The target is a DUF5615 domain-containing protein from an Actinomycetes bacterium.

Target sequence: MRLLLDQNLSWRLVRLLSHEFPEVLHVSGLGLSQSTDLQIWQLATAQQLTIISKDSDFLNFTTQTNGFPKFIWLKMPSANTESMARVILEHRTHISEFSQSNEVRLIIPVRPPEEVATV

Starting nanobody, numbered sequentially along the chain: QVQLVESGGGLVQAGDSLRLSCAASGRTFPVLQDGWFRQALGKEREFVAVILWGSGSIYYTDSVKGRFTISRDNAKNTVYLQMNSLKPEDTAVYYCARRVDDEDDDDDEDDDDEYWGQGTQVTVSS

The two are predicted to dock like this:
């Protein structure tokens, strides 16, 4: 699984995810920090990467492709880097199944986090 | 902090080889990533080769695959770019960049963990 983290995710996620996702990259590590979404999409196509981002902007690009690149939408409220890493790591199996599938879009968390403190 | 100095650039003919070096000095941190980037006159900077230190995975931009090889010598704290079968289109200023893991950094600014060299010119004539 080759993940590419968008600019709206901290590059520190690379360190936190690297044990479970050893081929995780950040756009800043490829010189794309000032790049448009189209430029990021084009590089992910050429390198066969799966983009992960908090923004839905890449969804429109997935309607125009035949399976690459794939896009993971991290659909959650703003949170610190450790919390975002936890959500991604909790979905490790689902992300792995997604990477093996014909699907080009994945929304995580699969079930929105519910408040656990009520009991 | 960390200093990066590129060397090995020059003027060569198409088909020639060059080896670029990036010597790192200064404060030591665990390294997450090393890379080579280039910027041709009037163009945006593009990545050429990136190596992830944890996994050892290497990424090349498509136009250099099979011709360029990134490598490292940990004892010398140096990263190399072997450039074979050079083409006029490879003419650019080449930069090395390093990303480190500074766990003692109290601020959350990502830019403090990335270091760039000053660049070395590579010119390939036909």
């Amino acid at each position: 699984m080759r993940l590419l983290l968008d600019q709206n995710l901290s590059w520190r996620l690379v360190r936190l995810l690297s044990h479970e996702f050893p081929e995780v990259l950040h756009v800043s590590g490829l010189g794309l920090s000032q790049s448009t979404d189209l430029q990021i999409w084009q590089l992910a196509t050429a390198q066969q990467l799966t983009i992960i981002s908090k923004d839905s902007d890449f969804l429109n690009f997935t309607t125009q492709t035949n399976g690459f690149p794939k896009f993971i939408w991290l659909k959650m409220p703003s949170a610190n880097t450790e919390s975002m890493a936890r959500v991604i790591l909790e979905h490790r199996t689902h992300i792995s199944e997604f990477s093996q599938s014909n699907e080009v879009r994945l929304i995580i968390p699969v079930r929105p986090p519910e408040e656990v403190a009520t009991v | 902090q960390v200093q990066l100095v590129e060397s090995g650039g020059g003027l060569v003919q198409a088909g020639d080889s060059l080896r670029l070096s990036c010597a790192a000095s200064g404060r030591t941190f665990p390294v997450l990533q090393d890379g080579w980037f280039r910027q041709a006159l009037g163009k945006e900077r593009e990545f050429v080769a990136v190596i992830l230190w944890g996994s050892g995975s290497i990424y090349y931009t498509d136009s250099v695959k099979g011709r360029f090889t990134i490598s490292r010598d940990n004892a010398k704290n140096t990263v190399y770019l072997q450039m074979n079968s050079l083409k006029p289109e490879d003419t650019a200023v080449y930069y090395c960049a390093r990303r480190v893991d500074d766990e003692d950094d109290d601020d959350d600014e990502d830019d403090d963990d990335e270091y760039w060299g000053q660049g070395t010119q590579v010119t390939v004539s036909s």

All structures and binding outcomes here come from computation, and none has been measured.

The first design makes the binder mutations L52→H + R99→L + D113→Q. L52, in CDR2, packs against target E23 and L25. In CDR3, R99 hydrogen-bonds to target S28, and both R99 and D113 lie against target W11. The combination is predicted to diminish binding sharply and yields no reliable pose, so no single mutation can be blamed. The starting nanobody remains the working design.

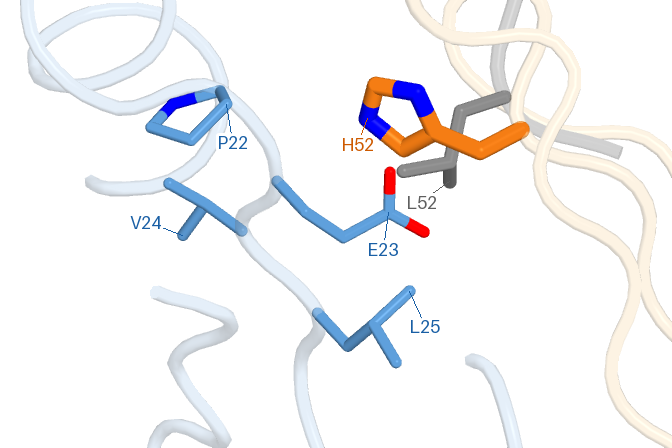
L52→H beside target P22, E23, V24 and L25, with the old side chain gray, the new one orange and target residues blue. Only one of the repeated predictions is pictured each time, with dashes for its possible hydrogen bonds; the text goes by what most predictions agree on, which may be fewer bonds.

Next comes Y59→H + V100→N. Y59, in CDR2, rests on target R2 and L25 and hydrogen-bonds to E23, while V100 in CDR3 only grazes target W11. The pair is predicted to be neutral and is not kept. Histidine preserves the packing but loses the E23 bond, and N100 finds no stable partner. New contacts elsewhere, including a bond from binder D62 to target Q47, may offset the loss.

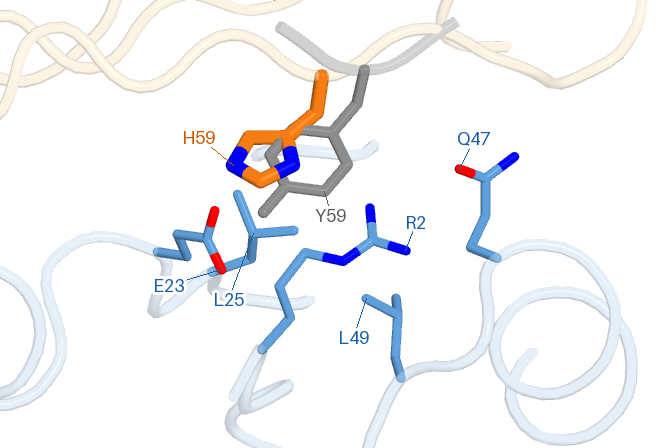
Y59→H with target R2, E23, L25, Q47 and L49.

G54→R + D112→P changes a CDR2 and a CDR3 residue, neither in steady contact with the target. This design comes out ahead in the prediction and becomes the working design. R54 reaches target S18, H19 and P22, and P112 packs on target W11. A long arginine can span a gap that glycine cannot, and proline offers a nonpolar ring to the indole. Either or both could account for the gain.

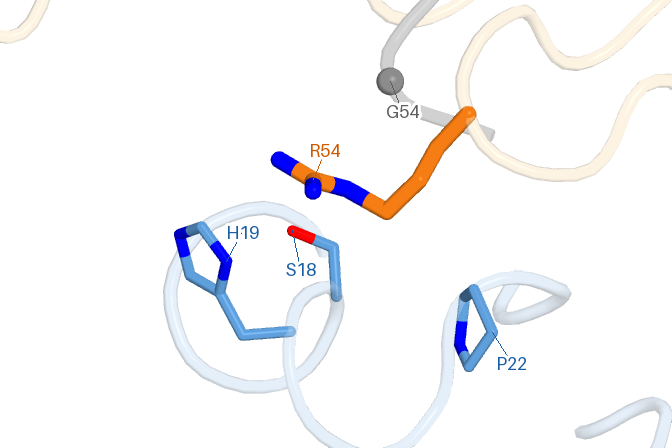
G54→R with target S18, H19 and P22.

R99→M is tried alone. The arginine currently packs on target S28 and hydrogen-bonds to both its side chain and backbone. The mutation is predicted to weaken binding and is dropped. Methionine lies against target W11 instead and cannot donate those hydrogen bonds. In this setting, the new packing apparently does not make up for them.

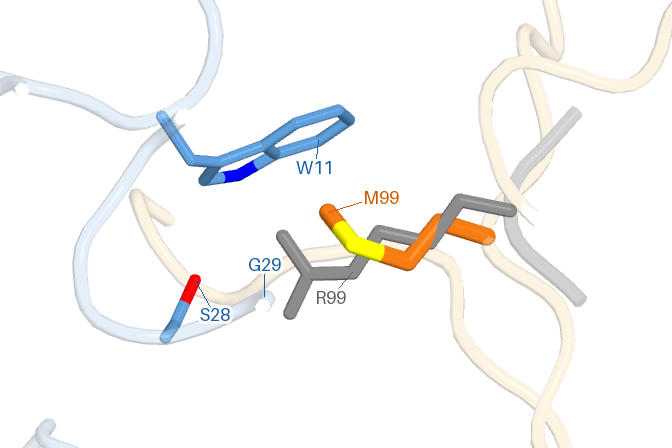
R99→M with target W11, S28 and G29.

In S55→T + R99→T + D113→G, the residues replaced are a CDR2 serine resting on target P22, the arginine bonded to target S28, and an aspartate at the edge of target W11. The design is predicted to be highly damaging, with no dependable pose, and is discarded. Threonine is probably too short to take over the arginine's bonds, though the other mutations could matter as much.

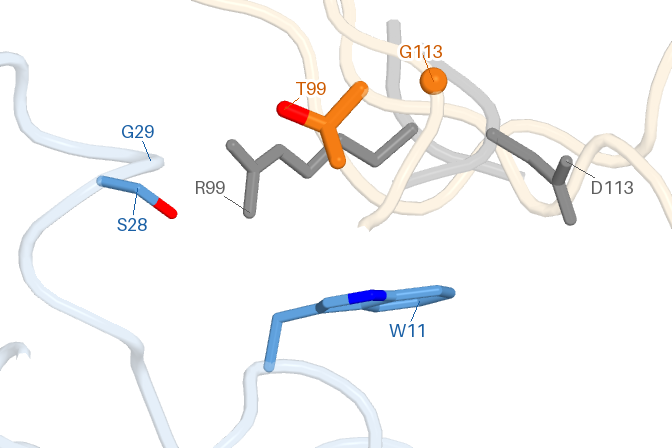
R99→T + D113→G with target W11, S28 and G29.

The following design is S57→A + E109→G. S57, in CDR2, packs on and hydrogen-bonds to target E23, and E109 in CDR3 brushes target R12. Both mutations together are predicted to be tolerated, without a gain, so the working design stays. Alanine keeps the packing and glycine remains marginal, while binder L32 picks up target W11. The serine's hydroxyl seems dispensable here.

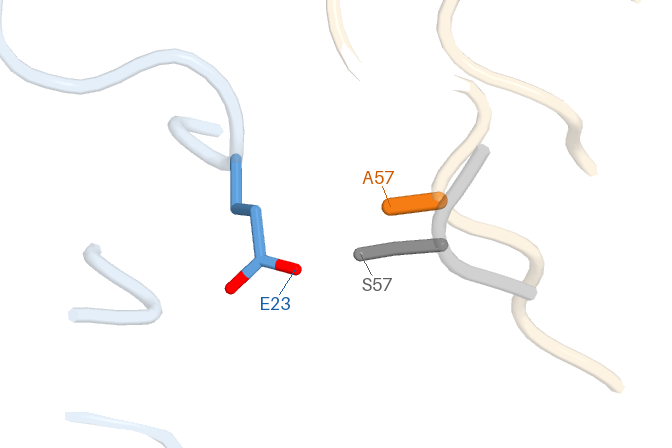
S57→A with target E23.

D110→S alters a CDR3 residue that hydrogen-bonds to target W11 through its own backbone. Predicted binding is essentially unchanged, and the mutation is not adopted. Serine makes the same bond, as one would expect of a main-chain interaction. Nearby, binder D108 gains a salt bridge to target R12 and a hydrogen bond to the backbone of T81, with no evident net benefit.

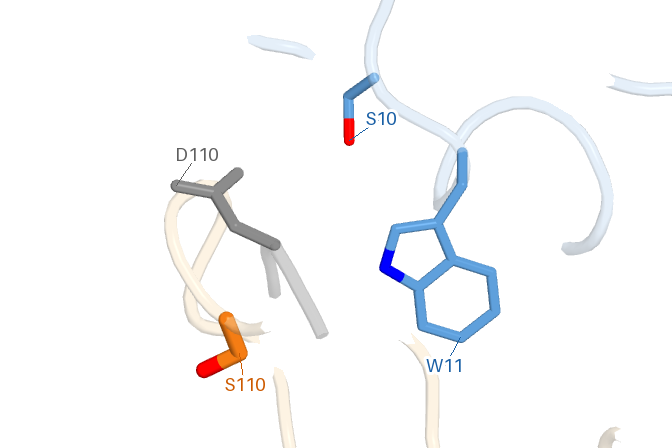
D110→S with target S10 and W11.

E109→K + D110→E revisits the light contact with target R12 and the backbone bond to target W11. The prediction is neutral, leaving the working design as it is. E110 retains the bond, and K109 uses its backbone to bond to R12. Even a charge reversal is accommodated, probably because these positions are engaging the target through the main chain.

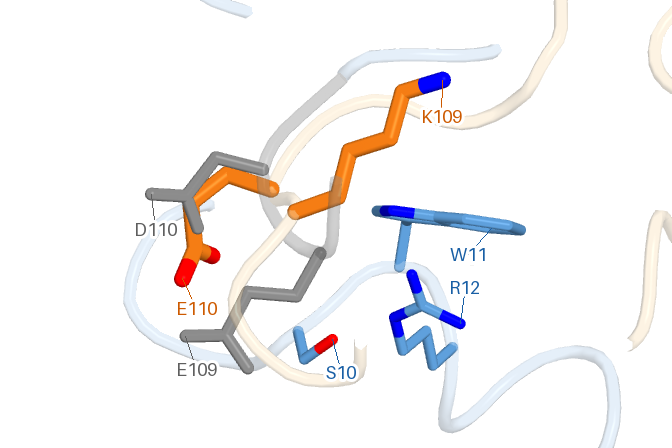
E109→K + D110→E with target S10, W11 and R12, the old binder laid onto the new pose.

Now consider P30→V + R99→M + V100→E. P30 in CDR1 and V100 have no steady target partner, whereas R99 holds target S28. The set is predicted to boost binding and is carried forward. The new side chains make only glancing contacts: V30 with target R15, M99 with V14, S28 and G29, and E100 with W11. However, binder L32 in CDR1 now packs against target W11, V14 and R15.

Since R99→M alone came out behind in the prediction, its effect seems to depend on its companions, or is outweighed by them. Perhaps the loops shift to seat L32 better, or the added negative charge suits the target's arginines.

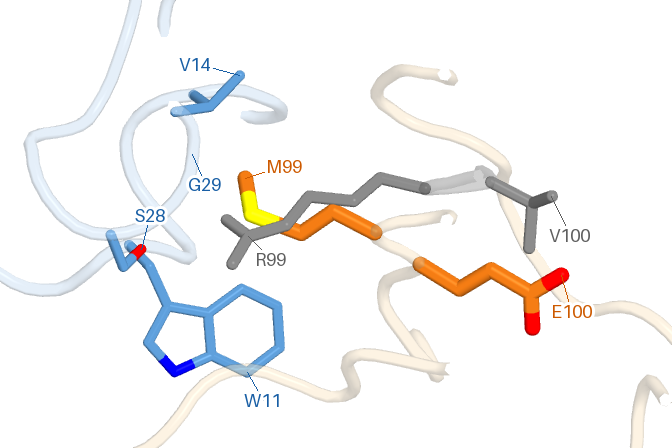
R99→M + V100→E with target W11, V14, S28 and G29.

L52→V + D111→G replaces the leucine on target E23 and L25, along with a CDR3 aspartate whose backbone bonds to target W11. The design falls far behind in the prediction and is set aside. G111 keeps the backbone bond, but V52 only skims target P22 and L25, and binder L32 loses target V14 and R15. The shorter valine may underfill its site, although a more flexible CDR3 could also contribute.

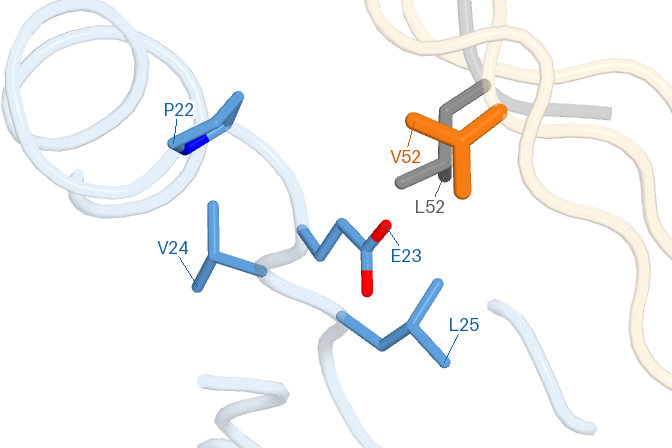
L52→V with target P22, E23, V24 and L25.

The next design is R54→G + E103→P + D111→S. R54 packs on target S18 and H19 and hydrogen-bonds to the latter. In CDR3, E103 forms a salt bridge with target R15, and D111 has its backbone bond to W11. These mutations are predicted to be strongly deleterious and are not retained. G54 and S111 lose steady contact, and P103 barely reaches R15. Two separate loops lose their hold at once, so the cost cannot be apportioned.

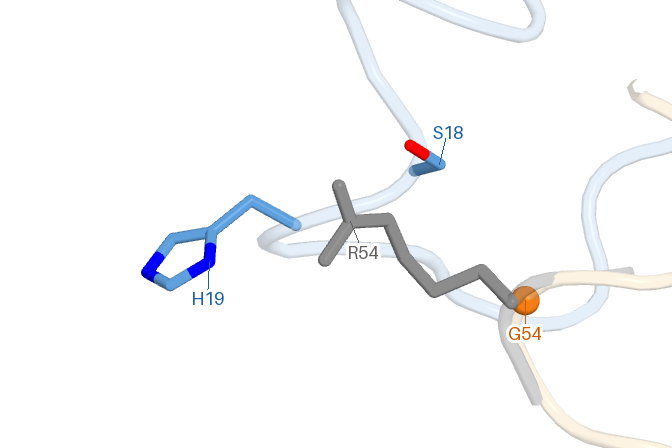
R54→G with target S18 and H19.

With S55→A + E100→K, the starting points are a serine that packs on target P22 and bonds to its backbone, and a glutamate grazing target W11. Binding is predicted to weaken greatly, and the working design stands. Alanine keeps the packing without the hydrogen bond. K100 remains peripheral, but binder D101 and D105 lose their salt bridges to target R12. The missing hydroxyl and a positive charge disturbing the acidic loop are both plausible causes.

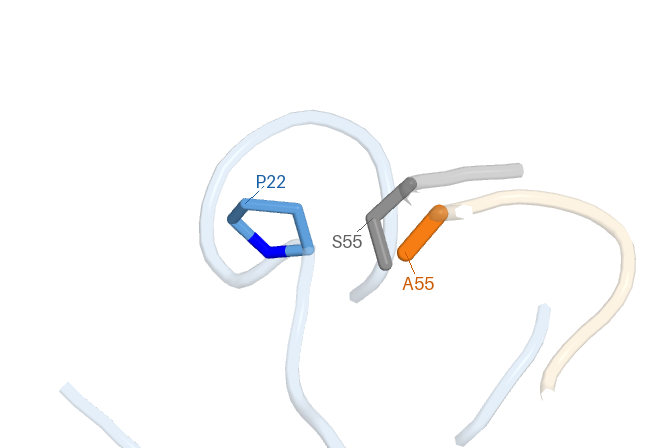
S55→A with target P22.

Q33→H + D101→S + D102→W involves CDR1 and CDR3. Q33 bonds to the backbone of target G29. D101 packs on target W11 and R15 and forms salt bridges with R12 and R15, while the backbone of D102 bonds to R12. The prediction is heavily damaging, no trustworthy pose emerges, and the design is dropped. Removing acidic side chains beside the target's arginines may be costly, but the CDR1 mutation is not ruled out.

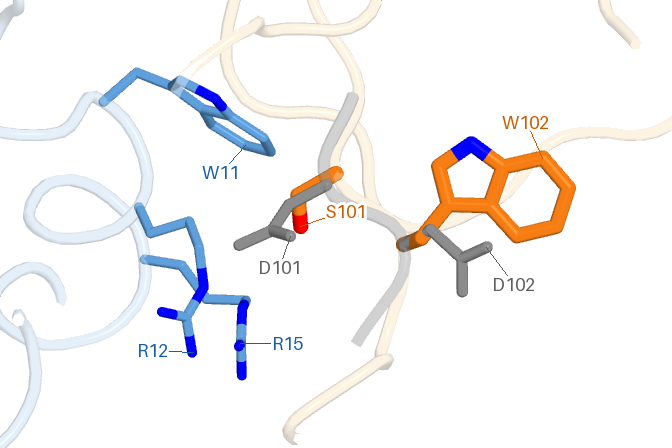
D101→S + D102→W with target W11, R12 and R15.

Another design combines M99→N + D101→M + E109→F. M99 lightly touches target V14, S28 and G29, D101 pairs with target R12 and R15, and E109 sits at the fringe of W11. It comes out far behind in the prediction and is also discarded. Without a credible pose the cause is uncertain, though methionine cannot replace the charge of D101.

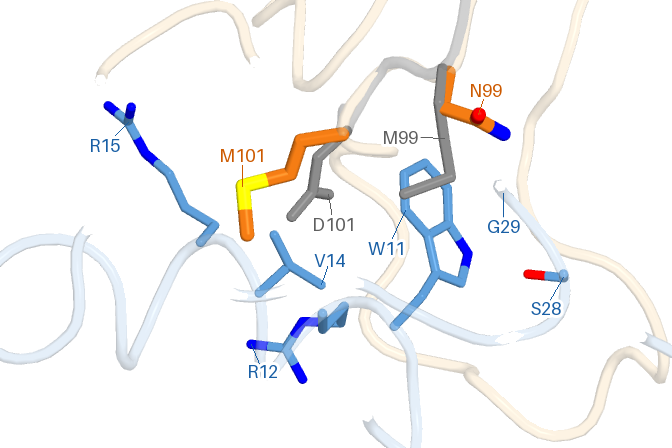
D101→M + M99→N with target W11, R12, V14, R15, S28 and G29.

L52→V + D101→S pairs a mutation at the target's E23 and L25 patch with one at the aspartate bridging target R12 and R15. This is predicted to diminish binding severely, so neither is kept. V52 packs only on L25. S101 still touches W11 and hydrogen-bonds to R15, but the salt bridges are gone. A neutral hydrogen bond is probably a poor substitute for charge pairing. Every design replacing L52 or D101 has fared badly, though neither has been changed alone.

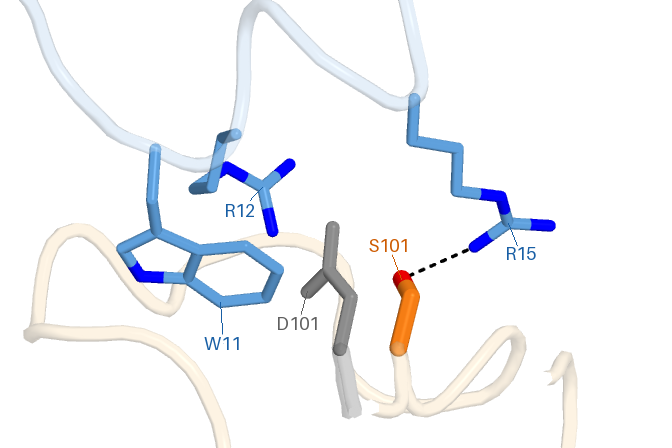
D101→S with target W11, R12 and R15.

S55→E changes only the serine that rests on target P22 and bonds to its backbone. It is predicted to be very deleterious, leaves no convincing pose, and is not adopted. Glutamate is larger, cannot donate a hydrogen bond when charged, and may be repelled by target E23. Together with the designs containing alanine or threonine here, this suggests a tight site suited to a small, unbranched donor.

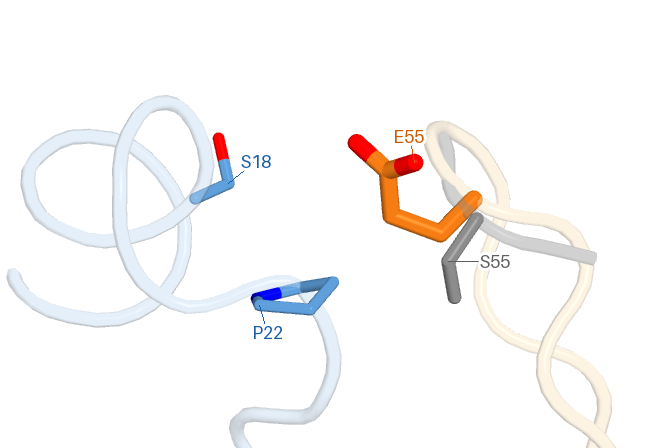
S55→E with target S18 and P22.

D113→N exchanges an acid for its amide at a position that just brushes target W11. The mutation is predicted to strengthen binding and joins the working design. Its own contact stays slight, but binder D110 now packs on W11, D102 forms a salt bridge with target R12, and D105 switches from R12 to R15. Removing a charge may let this crowded acidic loop settle differently. The earlier glutamine and glycine came with other mutations, so they do not show whether any neutral residue would serve.

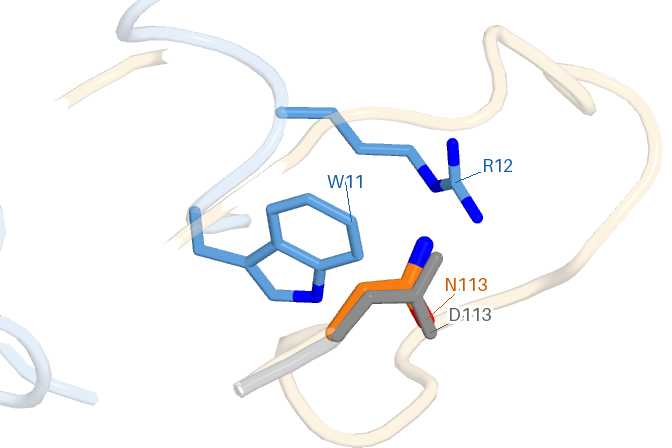
D113→N with target W11 and R12.

The best design overall carries P30→V + G54→R + R99→M + V100→E + D112→P + D113→N. It comes out far ahead of the starting nanobody in the prediction, with a confidently modelled interface.

Final sequence: QVQLVESGGGLVQAGDSLRLSCAASGRTFVVLQDGWFRQALGKEREFVAVILWRSGSIYYTDSVKGRFTISRDNAKNTVYLQMNSLKPEDTAVYYCARMEDDEDDDDDEDDPNEYWGQGTQVTVSS

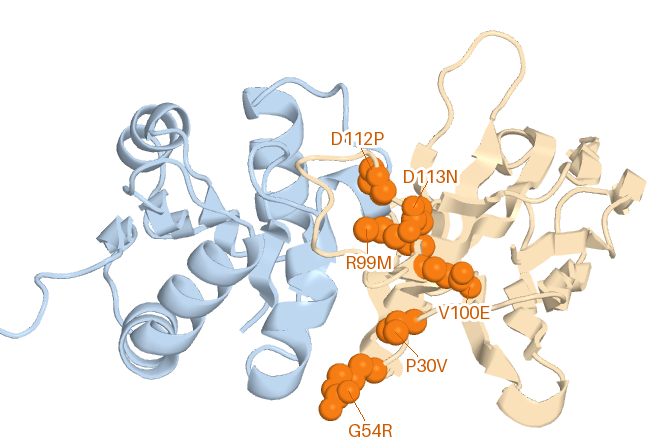
The final complex, with the target pale blue, the binder pale orange and side chains that differ from the start as orange spheres.

For this target, the predictions favor nonpolar packing around W11, supplied by binder L32, M99 and P112, with backbone hydrogen bonds from positions 110 and 111. Target R12 and R15 are best met by acidic side chains, especially binder D101, supported by D102, E103 and D105. In CDR2, they favor leucine at 52 against target E23 and L25, a long arginine at 54 reaching S18 and H19, and serine at 55 against P22. Binder Y59 covers target R2 and L25, Q33 bonds to G29, and the framework residues F37 and F47 pack on L30, although those phenylalanines were never varied.

Binder positions 57, 109 and 110 appear permissive, and 99 depends on context. The predictions argue against replacing S55 and, less directly, against shortening L52, removing R54, neutralizing D101 or placing lysine at 100. Negative charge seems most useful where it meets a target arginine, while at the peripheral position 113 the neutral asparagine is favored.